# A nanobody against a hotdog fold thioesterase

The surface covered by this nanobody lay on a hotdog fold thioesterase from Saprospiraceae, where exposed β-strands met a neighboring loop. All structures and binding effects described here were computed, and none was measured.

Target sequence: MKISQQVFEKMYRKDGFSQWLGIEAVEVNDGQCILKMTVRAEMLNGFDVAHGGIVYSLCDSAFAFACNSYNDLSVSVETSVTHCKAIKENDVLIAEAKLITHSKKIGTYQVIAKNQLDEIVAVFKGICYKTGKLFIE

Starting nanobody: EVQLVESGGGLVQPGGSLRLSCAASGGTIRNSPIGWFRQAPGKEREFVAAINTRYGITAYADSVKGRFTISADNSKNTAYLQMNSLKPEDTAVYYCAKLRSGGGSDWGQGTLVTVSS

A model of the two together, with the target as the first chain:
Amino acid sequence: MKISQQVFEKMYRKDGFSQWLGIEAVEVNDGQCILKMTVRAEMLNGFDVAHGGIVYSLCDSAFAFACNSYNDLSVSVETSVTHCKAIKENDVLIAEAKLITHSKKIGTYQVIAKNQLDEIVAVFKGICYKTGKLFIE
Amino acid sequence: EVQLVESGGGLVQPGGSLRLSCAASGGTIRNSPIGWFRQAPGKEREFVAAINTRYGITAYADSVKGRFTISADNSKNTAYLQMNSLKPEDTAVYYCAKLRSGGGSDWGQGTLVTVSS
């Protein structure tokens, strides 16, 4: 089992929030993570669209798994999301996080979220701080 | 550019079943969603179902959930729509499409489904 997959399993096992969202991993590799989830009725706001925090949280989980995939324990410094298209009940969301660039201490990641029709619903940027400590010793 | 050919449409009684096929050539169905859409006379084209085998997802319009099943056979480069418990309001021309973000989806020519006594 690759180190990226081992880190993912350790992180996800006790990640009750990602589990509550119904997040499933499609792919986990070095500096990359693809997750999917299905939007449920309790995730909607009063206008029958998903709360903006839902897709943000999916992207944030993909970012966290991707930045820790190198086994360098990393913490979030800054994140931002642009909401591109309304998300409705029963939409199936796919988020792909990829490393864009990094230095010794800083990693910059982009996450693109799409729906079941391949339409972009959100664009997310994450910046992590790499501590230099191993995630798995 | 992918070329899509739908087949399997026809006349069926209410409560009956049909299986539609969408055969692709000139490219694979593996790397983007394949969707089924339908258009009844005088109405706009509406989403029915989608499948993306790369990510292991399927999605359905609320009006067809539990009655329609989308599937794909990557070895035959073909997507399918199994339609059960058909109702008169399912009458439409059914189109398949290979969907791409940013536009430029490839569409088939359509197959007519008529649900009538």

Residues are numbered sequentially along each chain, without an antibody numbering scheme. The strands offered nonpolar V26, I34, V92 and I94 among polar neighbors such as K36 and E96, while the loop displayed L117 between Q116 and D118. Each candidate carried mutations in the nanobody and was compared with the current lead, initially the starting design.

## The CDRs across the loop and strands

The first candidate combined A59F in CDR2 with L99H in CDR3. A59 had rested against target Q116, and L99 against target L117. The predicted effect on binding was strongly unfavorable. No reliable pose emerged, perhaps because phenylalanine overfilled an alanine-sized space or histidine made a poor partner for the target's leucine.

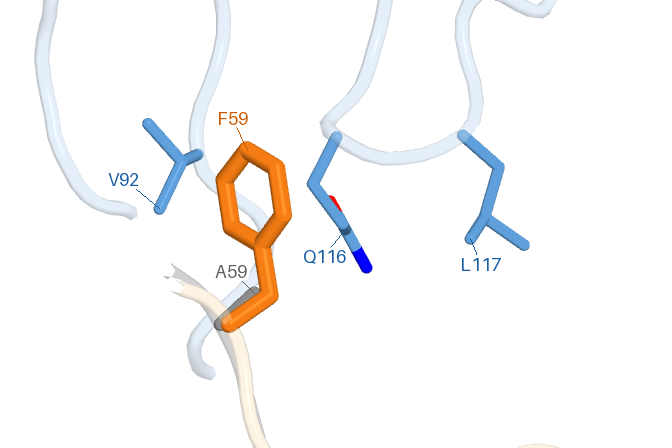
A59F overlaid on the lead's pose near target V92, Q116 and L117, with the old side chain gray, the new one orange and target residues blue. These views use one predicted model apiece and draw its polar contacts as dashes; the discussion ignores those that don't recur across predictions.

R30S in CDR1 and S105A in CDR3 replaced residues with no consistent target contact. The pair was instructive because it left predicted binding about the same. Neither new side chain engaged the target, which probably explained the indifference. Small contact gains elsewhere brought no advantage, and the starting design remained the lead.

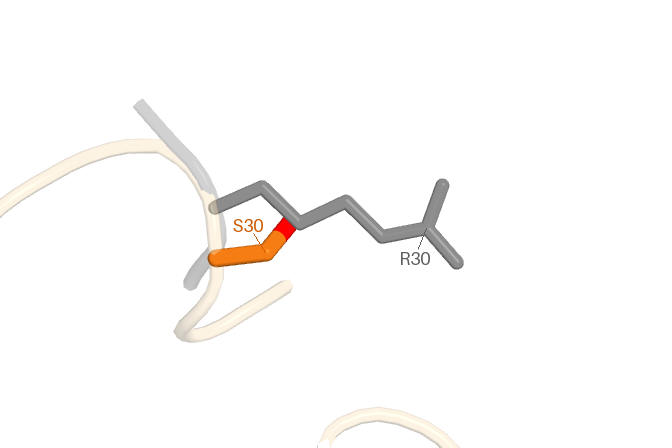
R30S, with no target residue near enough to be drawn.

P33F and I57H altered both sides of the interface. P33 in CDR1 had lain against target L117 and D118, and I57 in CDR2 against target V92, I94 and Q116. This candidate fell far behind the lead in predicted binding and had no dependable pose. Phenylalanine may have crowded the loop, or polar histidine may have suited the nonpolar strand residues badly.

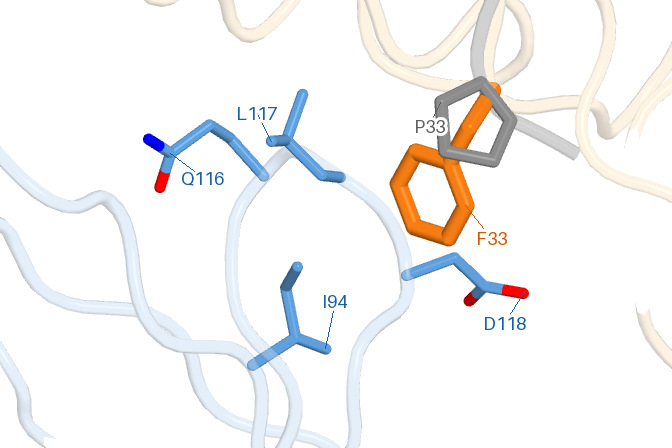
P33F overlaid on the lead's pose near target I94, Q116, L117 and D118.

P33H and L99W changed two residues that shared target L117 as a partner. With both mutations, the nanobody was expected to bind much worse. The model could not place it with confidence, possibly because two larger rings could not fit around the same leucine.

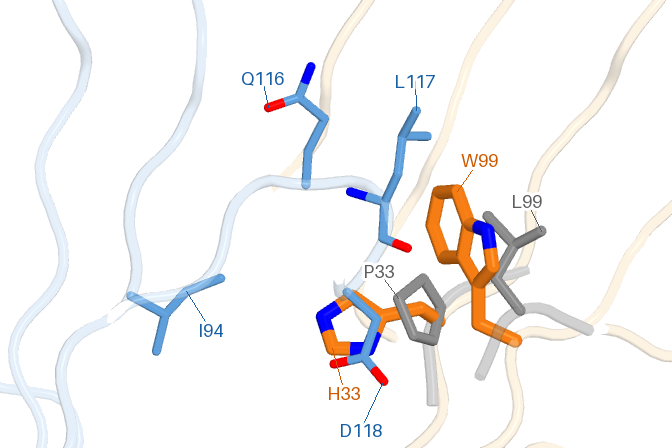
P33H and L99W overlaid on the lead's pose near target Q116, L117 and D118.

L99W was next paired with I57L, exchanging the leucine on target L117 and the isoleucine on target V92, I94 and Q116. The computed effect was again strongly unfavorable, with no trustworthy pose. Tryptophan was the shared suspect, although moving the side-chain branch at position 57 could also have spoiled the fit.

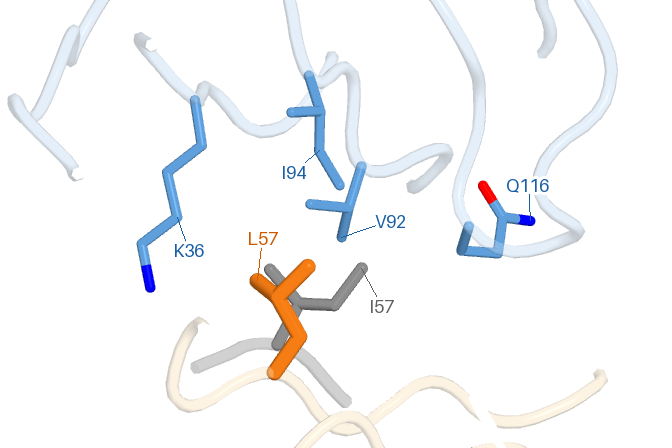
I57L near target K36, V92, I94 and Q116.

I57V and L99Q revisited those positions, shortening the residue on the strands and making the partner of target L117 polar. This pair merited attention because it improved predicted binding, and it became the current lead. V57 kept target V92 and I94 but left Q116, while Q99 only grazed L117. Elsewhere, nanobody F37 reached target L117, A50 reached Q116 and A59 reached V92. The smaller valine may have let its neighbors settle closer, but the two mutations were not tested separately.

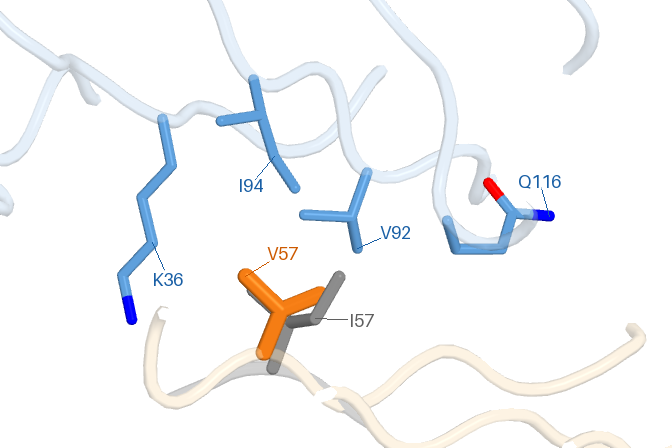
I57V near target K36, V92, I94 and Q116.

## Around target D118

N52A and G56P both fell in CDR2. N52 had brushed target D118, and the backbone of G56 had formed a hydrogen bond with target K36. The candidate greatly underperformed the lead in predicted binding, and its placement was uncertain. Proline restricts the backbone and lacks an amide hydrogen, so it may have distorted CDR2, though losing the asparagine could also have mattered.

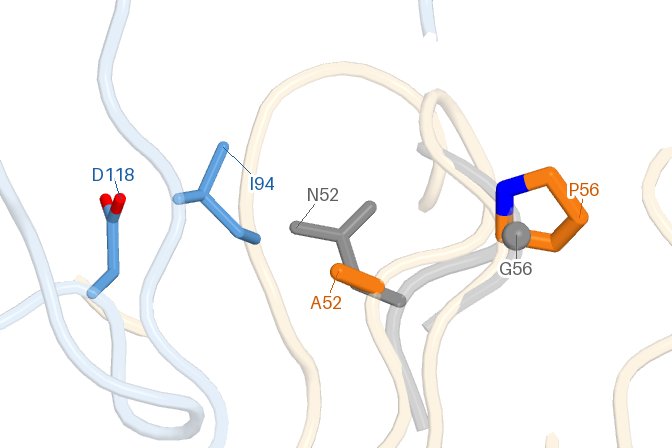
G56P and N52A near target I94 and D118.

P33T was combined with G102S in CDR3. In the current lead, P33 touched target Q116, L117 and D118, whereas G102 had no lasting contact. With these changes, binding was predicted to be far worse. No convincing pose was found to explain why, but replacing either proline or glycine can alter a loop's shape.

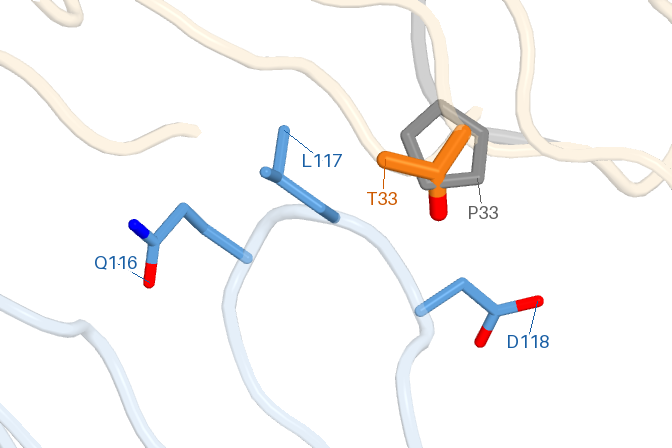
P33T near target Q116, L117 and D118.

The same replacement of the loop-facing proline, P33T, was then made with S101T, at another CDR3 position lacking steady contact. The modelled effect was strongly unfavorable, again without a reliable pose. The repetition suggested that T33 was poorly accommodated in this particular lead, although it had not been tested alone.

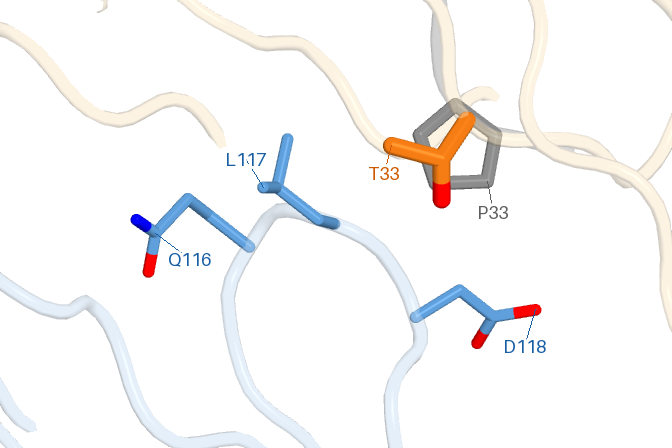
P33T beside the target loop residues Q116, L117 and D118.

S101T was also paired with R100Y, so that neither replaced residue had a regular partner on the target. This candidate was informative because predicted binding hardly moved, and the lead was retained. Y100 stayed clear of the target, T101 lightly touched target K114 and D118, and Q99 packed against target L117. Tolerance of T101 here pointed further toward P33T as the difficulty in the preceding candidate.

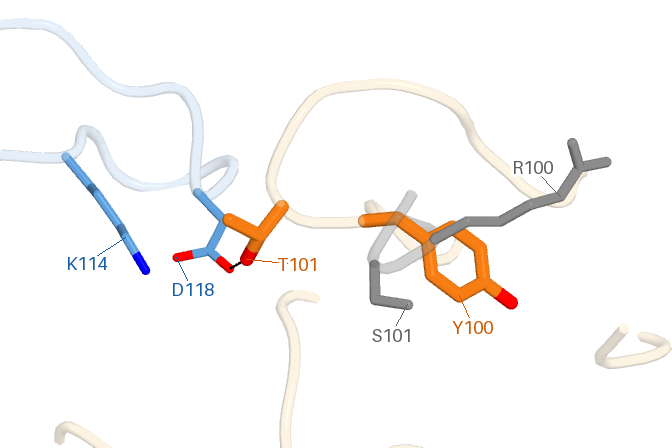
S101T and R100Y near target K114 and D118, with the earlier binder overlaid on the new pose.

## CDR2 against the strands and Q116

A50L and A59G enlarged one small residue and trimmed another. Both alanines had touched target Q116, and A59 also met target V92. The candidate underperformed the lead in predicted binding. Its pose shifted, with L50 on target L117 and G59 only skimming Q116 and L117. Nanobody R54 gained a salt bridge to target E27 and Y55 a backbone hydrogen bond to K36, but nanobody P33 and F37 lost L117. The new polar contacts apparently did not repay the disturbed packing.

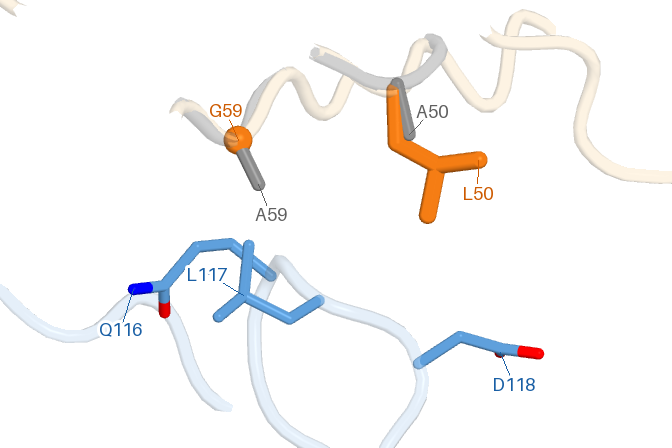
A50L and A59G near target Q116, L117 and D118, with the earlier binder overlaid on the new pose.

A50P and Y55F changed the alanine beside target Q116 and the tyrosine lying on target V26, I34 and I94. With both in place, the nanobody was expected to bind far worse, and no credible pose remained. Proline may have disrupted the strand entering CDR2, or the tyrosine hydroxyl may have mattered at the polar rim of the patch.

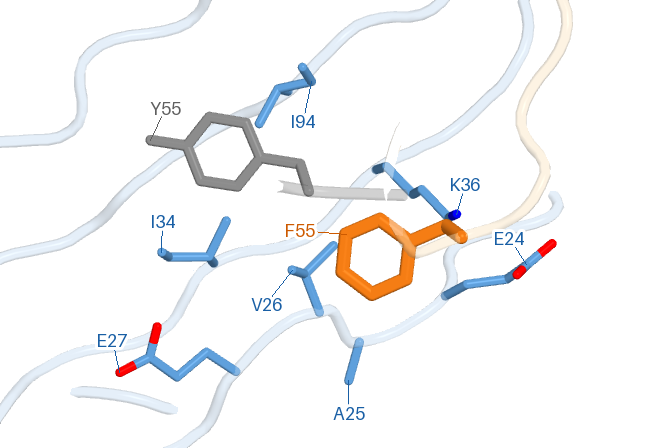
Y55F overlaid on the lead's pose near target V26, E27, I34, K36 and I94.

N52H and A59Q introduced larger polar side chains where N52 had grazed target D118 and A59 had met target V92 and Q116. The predicted effect was strongly unfavorable, and the binding position was unresolved. Together with the earlier A59F candidate, this hinted at limited room at position 59, though histidine could have contributed.

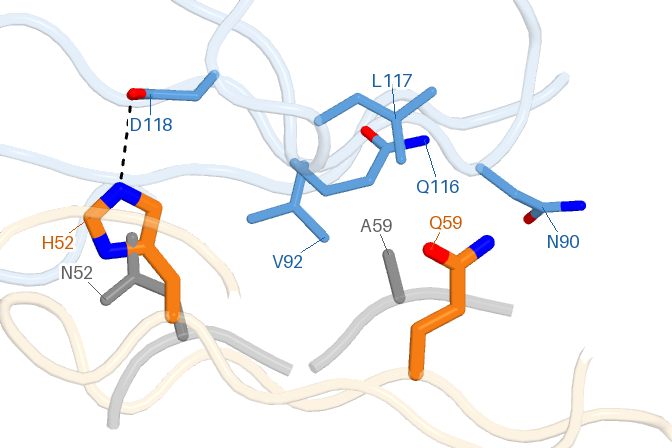
A59Q and N52H near target N90, V92, Q116, L117 and D118.

Y55F returned alongside G56D, changing the ring on target V26, I34 and I94 and the glycine bonded to target K36. The pair deserved notice because it severely impaired predicted binding, leaving no dependable pose. An aspartate near lysine might have seemed attractive, but the turn may have needed glycine's flexibility. The missing tyrosine hydroxyl was an equally possible cause.

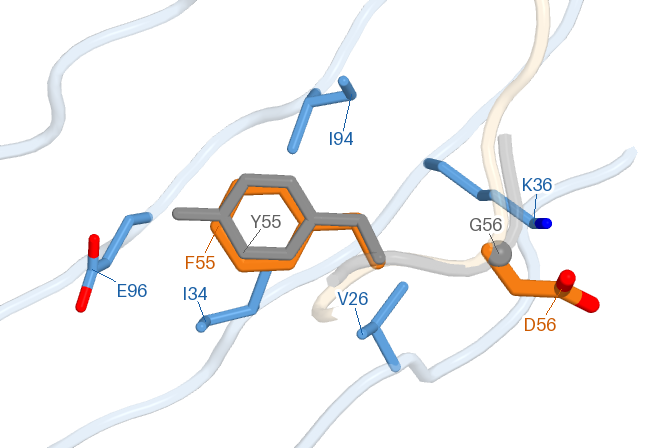
Y55F and G56D near target V26, I34, K36, I94 and E96.

## The L117 loop and the nonpolar strand patch

P33T was combined with Q99L, which restored the original CDR3 leucine. P33 had covered target Q116, L117 and D118, while Q99 had made only slight contact with L117. This candidate outperformed the current lead in predicted binding and replaced it. T33 packed against target D118 and formed a hydrogen bond with it, and L99 lay against L117. Nanobody S101 gained a backbone hydrogen bond to target D118, N52 reached I94 and V57 reached K36. In exchange, nanobody A50 left Q116, Y55 left I94 and G56 lost its bond to K36.

Both earlier P33T candidates had carried Q99. A plausible reading was that threonine could serve the target's aspartate once leucine covered the neighboring L117, so its value depended on the surrounding residues.

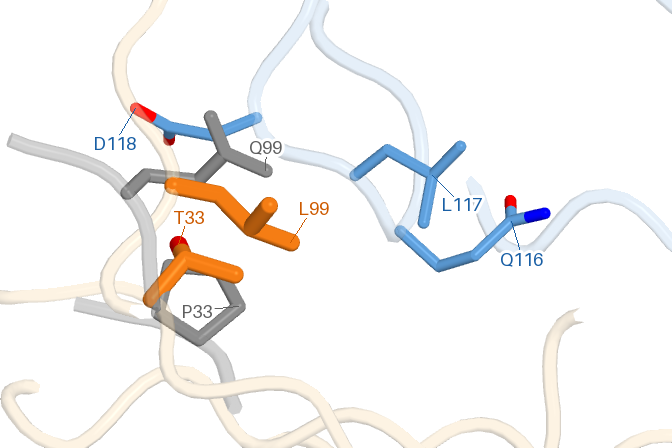
P33T and Q99L near target Q116, L117 and D118.

Y55K and V57L were made in this new lead. Y55 now lay on target V26 and I34 and formed a hydrogen bond with E96, while V57 touched target V26, K36 and I94. With these mutations, binding was expected to be much worse, and no reliable pose was obtained. Lysine might have paired with E96, but it lacked the ring's flat packing surface and added positive charge near K36. Leucine may also have been the wrong shape for position 57.

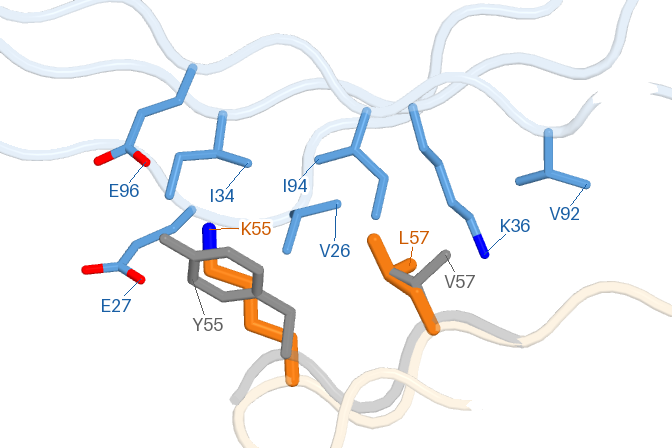
V57L and Y55K overlaid on the lead's pose near target V26, I34, K36, I94 and E96.

T33S and V57I removed a methyl group from the partner of target D118 and added one to the residue on target V26, K36 and I94. The computed effect was unfavorable. I57 kept the same partners, but S33 touched D118 without the hydrogen bond, and nanobody N52 lost target I94. Threonine's methyl may have helped orient its hydroxyl, or isoleucine's extra bulk may have displaced its neighbors.

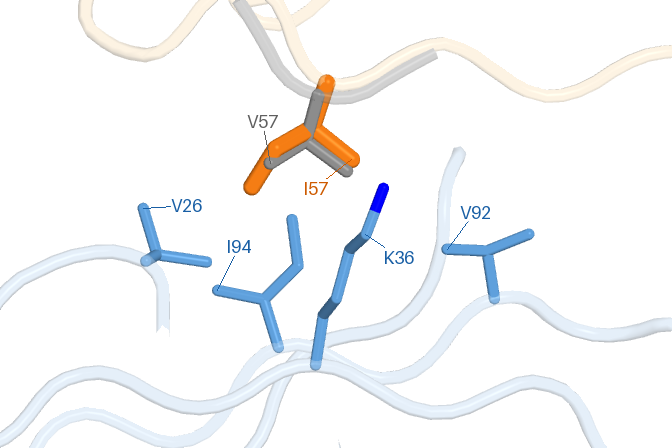
V57I near target V26, K36, V92 and I94.

V57Y and L99G replaced the valine on target V26, K36 and I94 and the leucine on target L117. This combination was notable because it sharply weakened predicted binding, with no trustworthy pose. Tyrosine probably crowded the strands, glycine left nothing to cover L117, and either could have been sufficient.

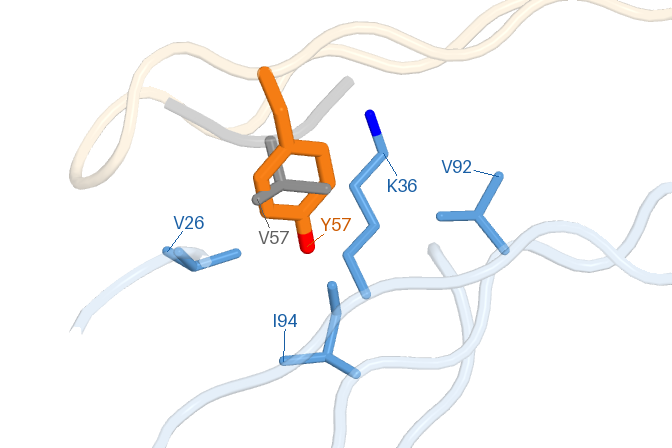
V57Y near target V26, K36, V92 and I94.

## What this target wants from a binder

The best design overall was the lead produced by P33T and Q99L. Because position 99 had returned to leucine, it differed from the start only by P33T and I57V. Its predicted binding was far better than that of the start, with moderate confidence in the modelled interface.

Final nanobody: EVQLVESGGGLVQPGGSLRLSCAASGGTIRNSTIGWFRQAPGKEREFVAAINTRYGVTAYADSVKGRFTISADNSKNTAYLQMNSLKPEDTAVYYCAKLRSGGGSDWGQGTLVTVSS

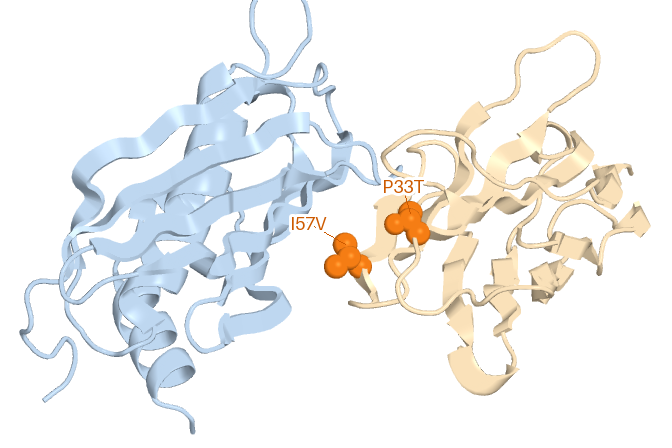
The final complex, with the target pale blue, the binder pale orange and side chains differing from the start shown as orange spheres.

At the target loop, the predictions favored nonpolar cover for L117 and hydrogen-bonding partners for D118. Nanobody L99 and framework F47 supplied the cover, while T33 and S101 supplied the bonds. S101 also bonded to target K114 and packed against I120. Threonine at position 33 was favored only in the company of L99 and V57.

On the strands, the predictions favored a compact β-branched residue at nanobody position 57, preferably valine, against target V26, K36 and I94. Tyrosine at 55 suited a site combining nonpolar V26 and I34 with acidic E96. Small A59 fitted against target V92 and Q116, nanobody N52 lay on I94, and framework D62 formed a hydrogen bond with target N90.

The predictions disfavored candidates with aromatic rings at nanobody positions 33, 57, 59 or 99, leucine at 57, glycine at 99, or replacements of A50, N52, Y55 or G56. Since mutations came in pairs, these were warnings about combinations, with individual blame uncertain. Overall, the modelled surface favored modest, closely fitting side chains on its nonpolar patches and well-placed hydroxyl groups beside its acidic residues.